# Changing a minibinder against a DUF190 protein

The target is a DUF190 domain-containing protein from Methylocella tundrae.

Target sequence: MRSPVEAVLLRVFVAESDHFHGRPLAEAIFMKALERKMAGATVLPGPEGFGHGRRIHSQINVDAAPCSPLIVEIVDTREKIDQFLPEVDEMVETGLVTLEIVRAISFSPDGALAGR

Starting binder sequence: DYVRMYVYDLGNGTYFTAIYINKKDVIAIRKIQDFMEKNGMPYEAFERGRLVILQSRINEEQLEKILDYLEKEFKDDLLIIIFESQ

The predicted pose of the binder on its target:
Amino acid sequence: MRSPVEAVLLRVFVAESDHFHGRPLAEAIFMKALERKMAGATVLPGPEGFGHGRRIHSQINVDAAPCSPLIVEIVDTREKIDQFLPEVDEMVETGLVTLEIVRAISFSPDGALAGR
Amino acid sequence: DYVRMYVYDLGNGTYFTAIYINKKDVIAIRKIQDFMEKNGMPYEAFERGRLVILQSRINEEQLEKILDYLEKEFKDDLLIIIFESQ
Repeated sequence: MRSPVEAVLLRVFVAESDHFHGRPLAEAIFMKALERKMAGATVLPGPEGFGHGRRIHSQINVDAAPCSPLIVEIVDTREKIDQFLPEVDEMVETGLVTLEIVRAISFSPDGALAGR
Repeated sequence: DYVRMYVYDLGNGTYFTAIYINKKDVIAIRKIQDFMEKNGMPYEAFERGRLVILQSRINEEQLEKILDYLEKEFKDDLLIIIFESQ
């Protein structure tokens, strides 16, 4: 087994209804991560969210406006995440973006974390 | 198809783990469940959207076993994220 290495987890909280140039925002961010050969990227459903307009987005706590929060997670070295952040900033007008130091093991042909 | 594993170090020799698999990959789900069952790793299974989530609380020895298993069986598109306790 490969040993875990220190990495940065970038989380971008978006609504399913958010778009960038006519394309769903979560998809746009995910495809950009693929283009940049980031070590790992995942789109997850969120159980509850705080999004645009400060409304609670929840599958359980339905209000009058439907909201389906998504989380785009991207993992790579600090350097690669720092280089990627300006591109996220260009796509995301409002919303929550978080960074967390984690340990990670990636088995991607293009994006192994070791030796980066 | 991918496998994503999230590991939360609870700080007392136990770990909370969540393994995410596409619900259409029935073979992968069954393989991982069989491995956990045979190795004494009780788990709960949930569906959310297109994913099945297998959650468990395990010790360090069990964690090493499941990590080695996933690396061996699912290395083509595997990502493991580990959150350290303070």

None of these binders has been made or tested; all structures and binding outcomes are computed predictions.

## Trial 1

Can you tell whether p.Tyr6Ile with p.Leu67Asn improves or worsens binding?

Result: The pair worsens predicted binding, so the starting design remains the reference, meaning the best design so far.

Binder Tyr6, on strand 1, hydrogen-bonds to target Glu73 and rests against it, while Leu67, on the binder's second helix, meets target Met1. Isoleucine cannot make that bond, and asparagine offers less nonpolar surface. Either could matter, but the variant cannot be placed reliably on the target.

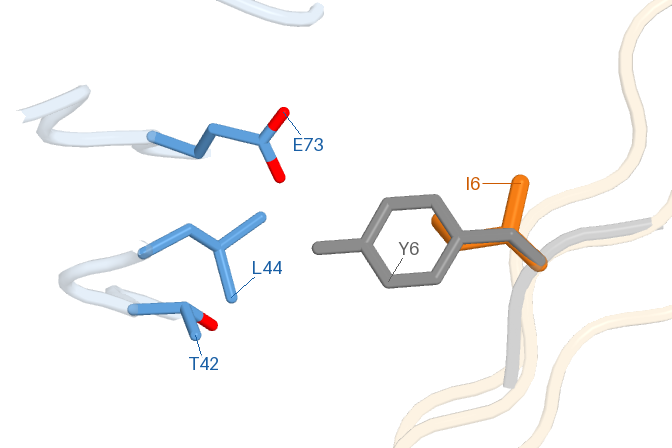
Close-up of p.Tyr6Ile overlaid on the earlier pose, with the old side chain gray, the new one orange, and target Thr42, Leu44 and Glu73 blue. The close-ups each come from a single predicted structure, whose polar contacts are dashed; some don't hold up in repeat predictions, and the text doesn't count them.

## Trial 2

Suppose p.Glu71Gly and p.Phe83Ile are introduced. What happens to binding?

Result: It is predicted to weaken, and the reference stays.

Binder Glu71, on helix 2, hydrogen-bonds to the backbone of target Met1 and touches target Phe107. Binder Phe83, on strand 5, lies against target Leu9, Glu100 and Val102. Isoleucine may cover that patch less well than a ring, though neither change is isolated and the new contacts are uncertain.

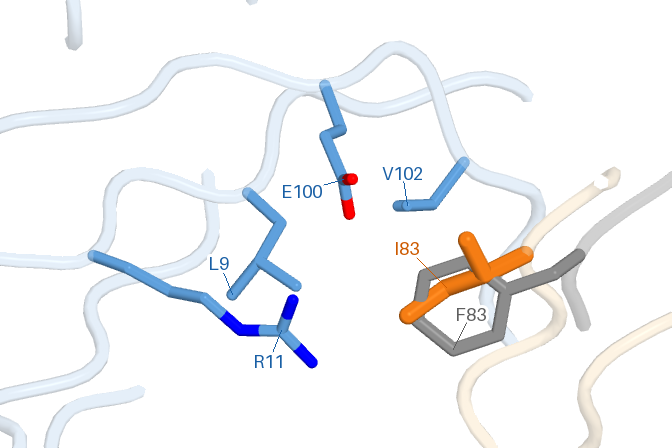
The p.Phe83Ile change beside target Leu9, Arg11, Glu100 and Val102.

## Trial 3

Take p.Tyr6Gln, p.Glu71Tyr, p.Lys75Val and p.Asp76Asn together: good idea or bad idea for binding?

Result: A bad idea, as predicted binding drops. None is kept.

These changes disturb two regions: binder Tyr6 at target Glu73, and binder Glu71, Lys75 and, more marginally, Asp76 around target Phe107. No dependable model of the complex emerges to show which matters.

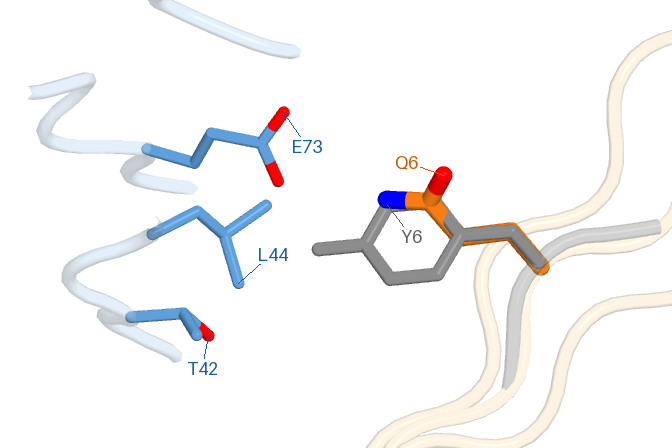
The p.Tyr6Gln change overlaid on the earlier pose, with target Thr42, Leu44 and Glu73.

## Trial 4

What consequence do p.Tyr20Phe and p.Ile80Lys have for binding?

Result: Modelled binding becomes weaker, and both are discarded.

Binder Tyr20, on strand 2, leans on target Leu44. Binder Ile80, on strand 5, pairs its backbone with target Ile105 and also nestles against it. Phenylalanine preserves the ring, so a charged lysine in a nonpolar contact seems the likelier culprit, but the variant has no trustworthy pose to confirm this.

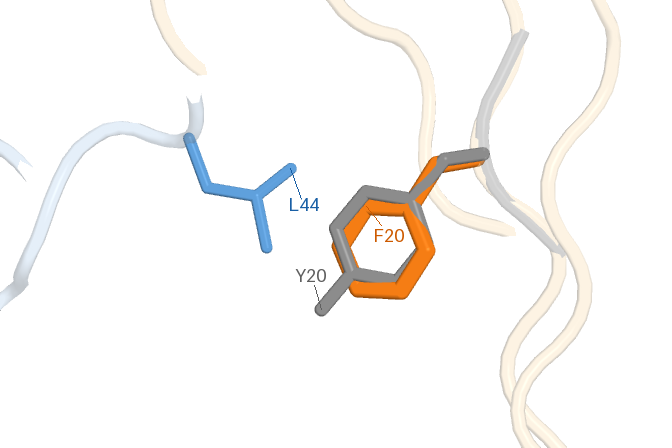
The p.Tyr20Phe change overlaid on the earlier pose, beside target Leu44.

## Trial 5

Is the variant with p.Tyr6His and p.Glu71Gly worse at binding than the reference?

Result: No, it is predicted to be better, and it becomes the reference.

Binder His6 keeps the hydrogen bond to target Glu73 without tyrosine's packing. Gly71 gives up target Met1 and only grazes target Phe107. Elsewhere, binder Arg4, Leu79 and Phe83 gain packing against target Thr42, Gly40 and Arg11, respectively. The Glu71 side chain appears dispensable, which casts suspicion on p.Phe83Ile in trial 2.

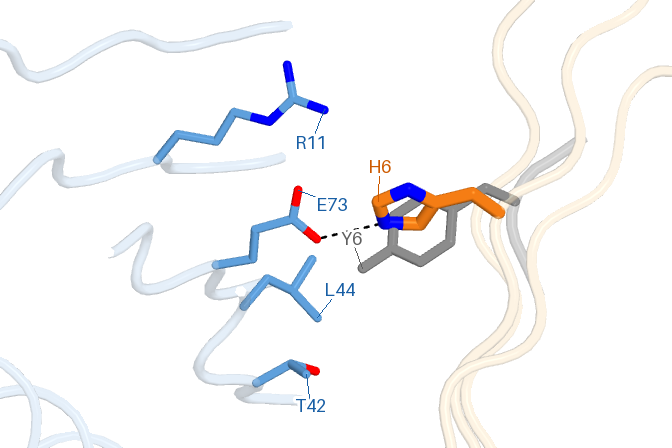
The p.Tyr6His change among target Arg11, Thr42, Leu44 and Glu73.

## Trial 6

Does p.Tyr2Ser improve or worsen binding?

Result: It worsens predicted binding, so Tyr2 stays.

This loop residue near the binder's N terminus rests on target Thr42. Serine retains a hydroxyl but is probably too short to reach the same surface. How the variant sits on the target is unresolved.

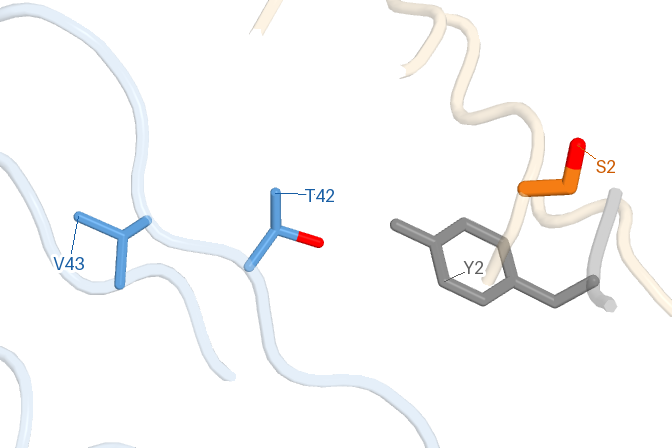
The p.Tyr2Ser change near target Thr42 and Val43.

## Trial 7

Suppose the binder receives p.Ile81Tyr and p.Ile82Asp. How does binding respond?

Result: It is expected to weaken greatly, and neither is retained.

On binder strand 5, Ile81 fits against target Val75 and Val102, while Ile82 contacts target Pro4 and pairs its backbone with target Arg103. The variant finds no convincing placement. Tyrosine may crowd the valines, and aspartate is both charged and poorly suited to a β-strand.

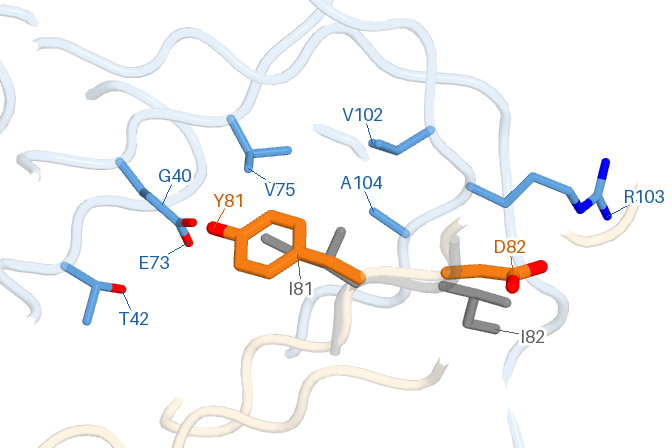
The p.Ile81Tyr and p.Ile82Asp changes overlaid on the earlier pose, with target Val75, Val102 and Arg103.

## Trial 8

How about p.Asp77Ser: a good or bad idea for binding?

Result: A bad idea by the prediction, as binding falls. The reference stands.

Binder Asp77 lies in the loop before strand 5 and only brushes target Phe107, and the variant's pose is uncertain. So faint a contact does not explain the loss.

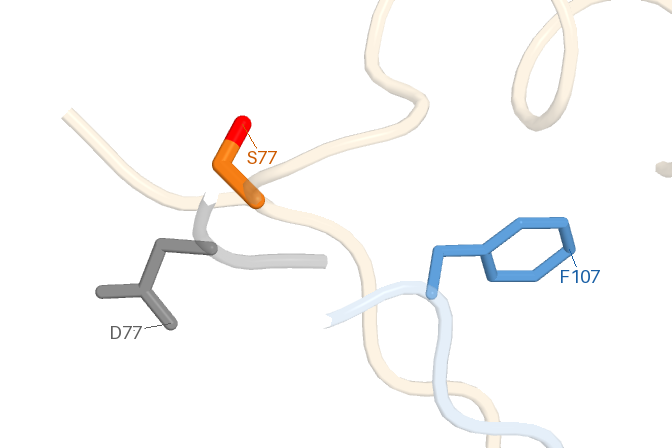
The p.Asp77Ser change near target Phe107.

## Trial 9

What does p.Arg4Tyr do to binding?

Result: Predicted binding becomes much stronger, making this the new reference.

On binder strand 1, Arg4 hydrogen-bonds to target Thr42 and the backbone of target Ala41. Tyr4 instead lies across target Thr42 and Leu44 and hydrogen-bonds to target Glu73. This lone change earns the credit, probably because a ring tipped with a hydroxyl suits a nonpolar patch beside a carboxylate.

Binder Tyr2 also gains a hydrogen bond to target Thr42, and binder Arg48 a salt bridge to target Glu48, although binder Leu78 loses its backbone bond to target Phe107.

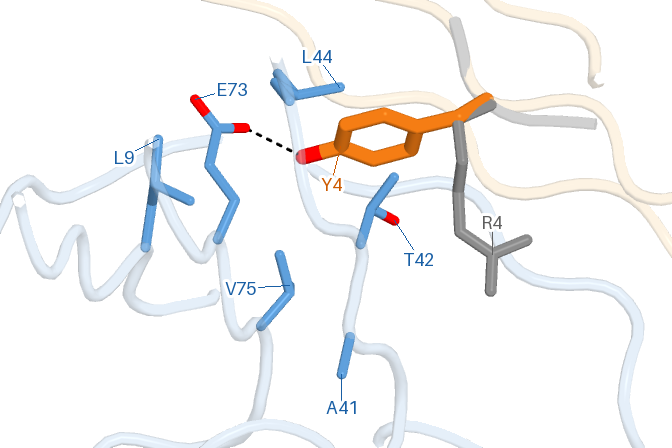
The p.Arg4Tyr change among target Ala41, Thr42, Leu44 and Glu73.

## Trial 10

Does a variant with p.Tyr20Gln, p.Leu67Phe, p.Leu78Tyr and p.Leu79Tyr bind worse than the reference?

Result: Yes, it is predicted to be far worse and is set aside.

Glutamine removes the ring lying on target Leu44. Larger rings replace three binder leucines: Leu67 at target Met1, Leu78 at target Phe107, and Leu79 at target Val75 and Ser106. Lost packing and crowding are both plausible, with no reliable structure to separate them.

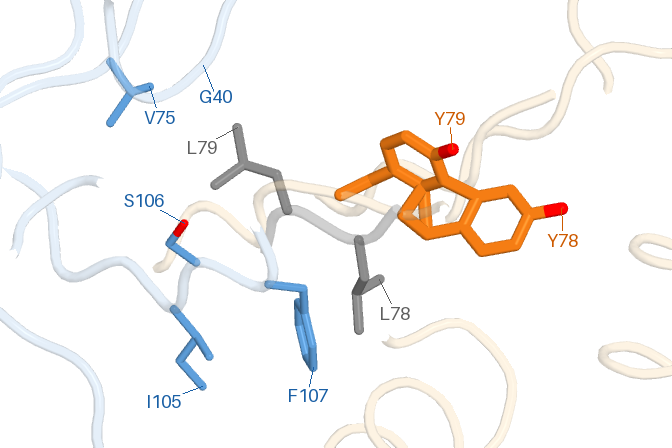
The p.Leu78Tyr and p.Leu79Tyr changes beside target Val75, Ser106 and Phe107.

## Trial 11

Can you tell whether p.Val26Leu, p.Gly49Arg, p.Asp76Pro and p.Glu84Asp together improve or worsen binding?

Result: They improve predicted binding, and all four enter the reference.

In the binder's loops, Arg49 reaches target Leu70 where glycine makes no lasting contact, and Pro76 meets target Phe107 where aspartate meets target Pro109. Asp84 forms a salt bridge with target Arg103, which Glu84 simply lies against in the previous reference. Binder position 26, on helix 1, has no stable contact either way, and binder Tyr2 loses its packing on target Thr42. The loop contacts may explain the gain, but none is isolated.

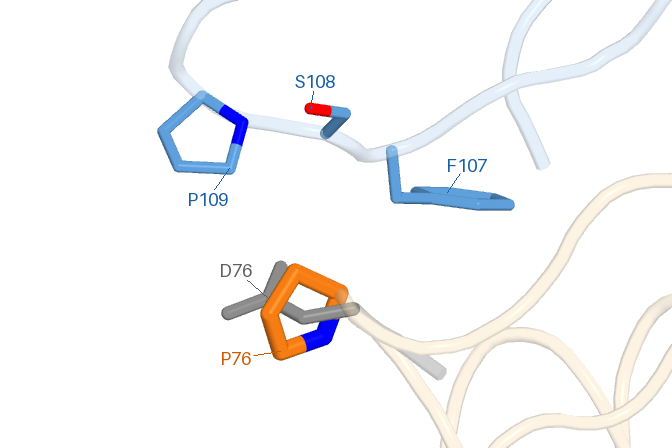
The p.Asp76Pro change near target Phe107, Ser108 and Pro109.

## Trial 12

Suppose p.Glu44Lys, p.Arg49Lys, p.Lys75Gly and p.Pro76Ala are introduced. What happens to binding?

Result: Little change is predicted, and the reference stays.

Binder Lys49 trades packing on target Leu70 for a salt bridge to target Glu16. The smaller Gly75 and Ala76 only skim target Phe107, and binder Leu79 loses its packing on target Ser106. Position 44, on binder strand 3, has no persistent target contact before or after. The gain and losses may cancel.

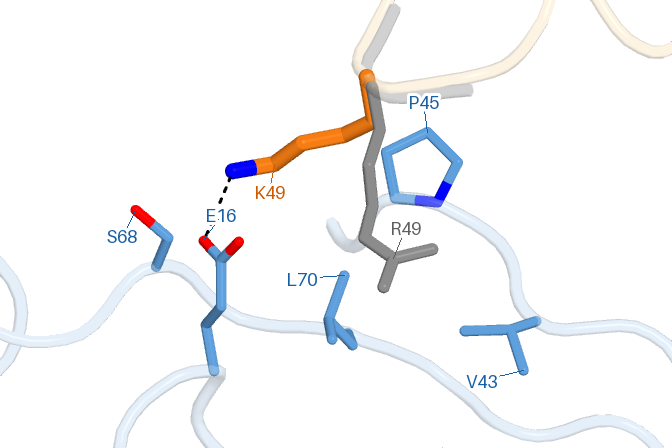
The p.Arg49Lys change beside target Glu16, Pro45 and Leu70.

## Trial 13

Consider p.Tyr2Phe, p.Leu67Tyr, p.Ile82Phe and p.Asp84Phe: good idea or bad idea?

Result: A bad idea, with a large drop in computed binding. None carries forward.

The new rings do find partners. Binder Tyr67 reaches target Met1, Ile105 and Phe107 and bonds to the backbone of target Arg2. Phe82 adds target Ile105, and Phe84 covers target Ile101 through Arg103.

However, Phe2 cannot hydrogen-bond to target Thr42, and the salt bridge to target Arg103 disappears. Binder Pro76, Ile80 and Ile81 also lose their packing on target Phe107, Ile105 and Leu9, respectively. The added bulk may displace contacts worth more than those it creates.

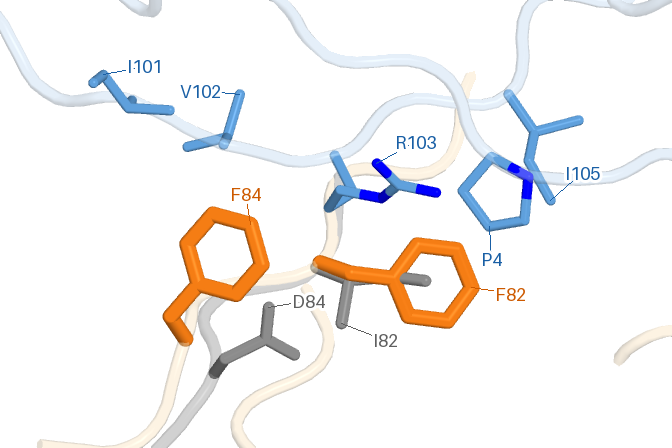
The p.Ile82Phe and p.Asp84Phe changes among target Pro4, Ile101, Val102, Arg103 and Ile105.

## Trial 14

What consequence do p.Ala18Val and p.Ser85Pro have for binding?

Result: Modelled binding becomes stronger, and both join the reference.

Neither binder position holds a steady target contact before or after, and binder Arg48 loses its packing on target Glu48, so contacts do not explain the gain. Valine might stabilize strand 2, and proline might stiffen the C-terminal loop.

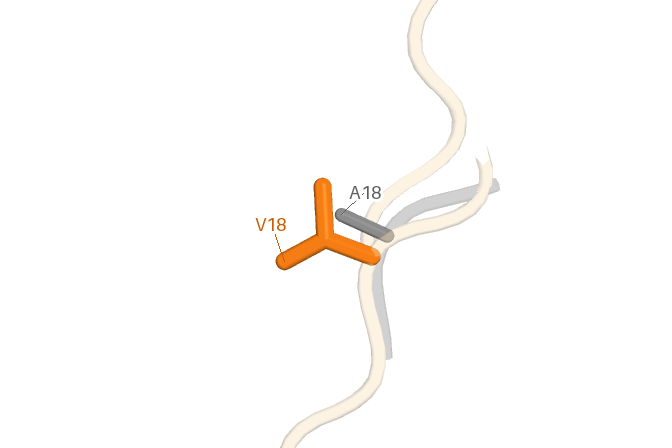
The p.Ala18Val change, with no target residue close enough to draw.

## Trial 15

Is the variant with p.Arg48His, p.Leu79Val, p.Ile81Met and p.Asp84Ala a worse binder than the reference?

Result: Yes, it is predicted to be much worse and is not kept.

Binder His48 preserves the contact with target Pro45, but the shorter Val79 hardly reaches target Val75 and Ser106. Met81 loses target Val102, and Ala84 cannot form the salt bridge to target Arg103. Binder Ile53 now meets target Pro45, and binder Leu78 regains its backbone bond to target Phe107, apparently without making up for those losses.

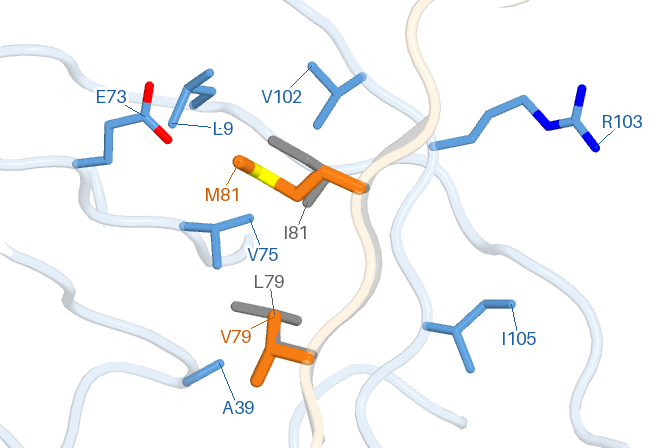
The p.Ile81Met and p.Leu79Val changes among target Leu9, Val75, Val102 and Ile105.

## Trial 16

Do p.Tyr8Trp and p.Ile81Glu improve or worsen binding?

Result: They sharply worsen predicted binding, leaving the reference in place.

Binder Tyr8, on strand 1, scarcely meets target Arg11, whereas Ile81 sits against target Leu9, Val75 and Val102. Burying a carboxylate in that nonpolar patch is probably costly. With no credible pose for the variant, a contribution from the bulky tryptophan remains possible.

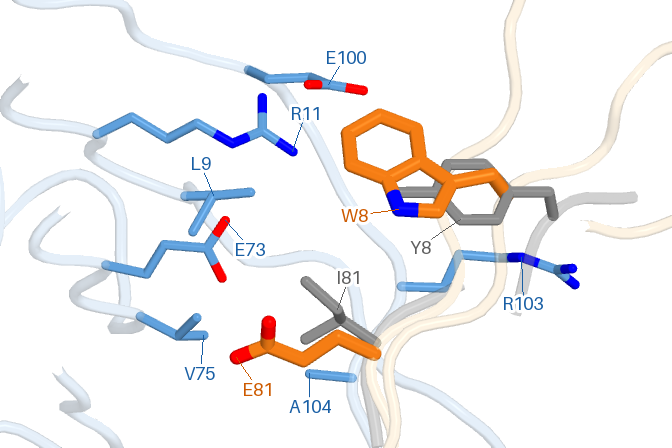
The p.Ile81Glu and p.Tyr8Trp changes near target Leu9, Arg11, Glu73 and Val75.

## Trial 17

Suppose the binder takes p.Thr17Val and p.Leu78Ala. What becomes of binding?

Result: It is expected to be far weaker, and the reference holds.

Binder position 17, on strand 2, makes no regular target contact in either form. Ala78 loses leucine's contact with target Phe107, and the binder shifts. Its Leu79 leaves target Val75 and Ser106 for Phe107, which binder Lys75 releases. Binder Ile81 now pairs with the backbone of target Ile105, and Ile82 meets target Val75. Leu78 may therefore help hold strand 5 in register.

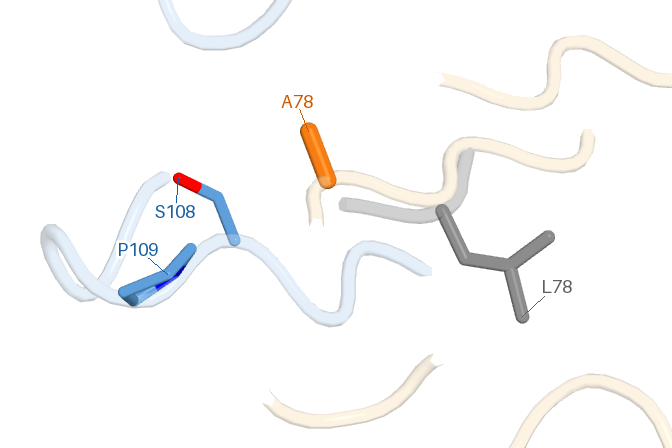
The p.Leu78Ala change, with the old binder overlaid on the new pose, near target Ser108 and Pro109.

## The resulting design

The best design comes from trial 14 and is predicted to bind far better than the start, with a confidently modelled interface. It carries p.Arg4Tyr, p.Tyr6His, p.Ala18Val, p.Val26Leu, p.Gly49Arg, p.Glu71Gly, p.Asp76Pro, p.Glu84Asp and p.Ser85Pro.

Final binder sequence: DYVYMHVYDLGNGTYFTVIYINKKDLIAIRKIQDFMEKNGMPYEAFERRRLVILQSRINEEQLEKILDYLGKEFKPDLLIIIFDPQ

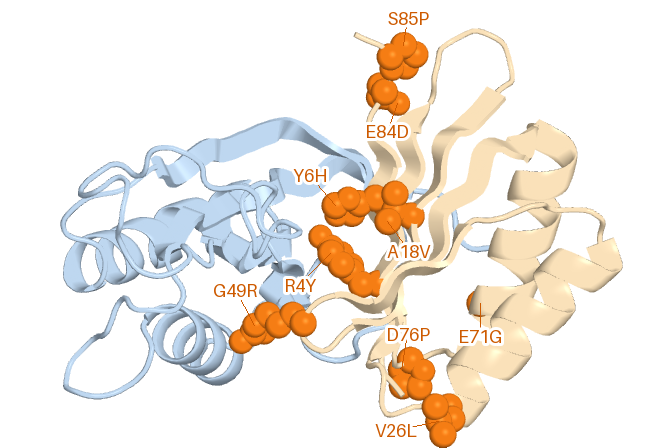
The whole final complex, with the target pale blue, the binder pale orange, and side chains that differ from the start as orange spheres.

## What this target wants

The predictions favor a binder strand that pairs with the backbone of target Ile105 and Arg103 through binder Ile80 and Ile82. Along it they favor closely fitting nonpolar side chains: Leu78 on target Phe107, Leu79 on target Val75, and Ile81 and Phe83 on target Leu9 and Val102. An acidic residue at binder position 84 complements target Arg103.

The clearest single gain comes from binder Tyr4, which covers target Thr42 and Leu44 and joins binder His6 in hydrogen-bonding to target Glu73. Binder Tyr2 is also preferred at target Thr42. A basic residue at binder position 49 and proline at 76 appear suitable, though that evidence comes from combined changes.

The predictions disfavor variants that put charges at binder positions 80 to 82, add large rings along strand 5, or shorten Leu78 or Leu79, all likewise seen in combinations. Extra contacts alone do not ensure better predicted binding, and positions with little or no target contact can still affect it.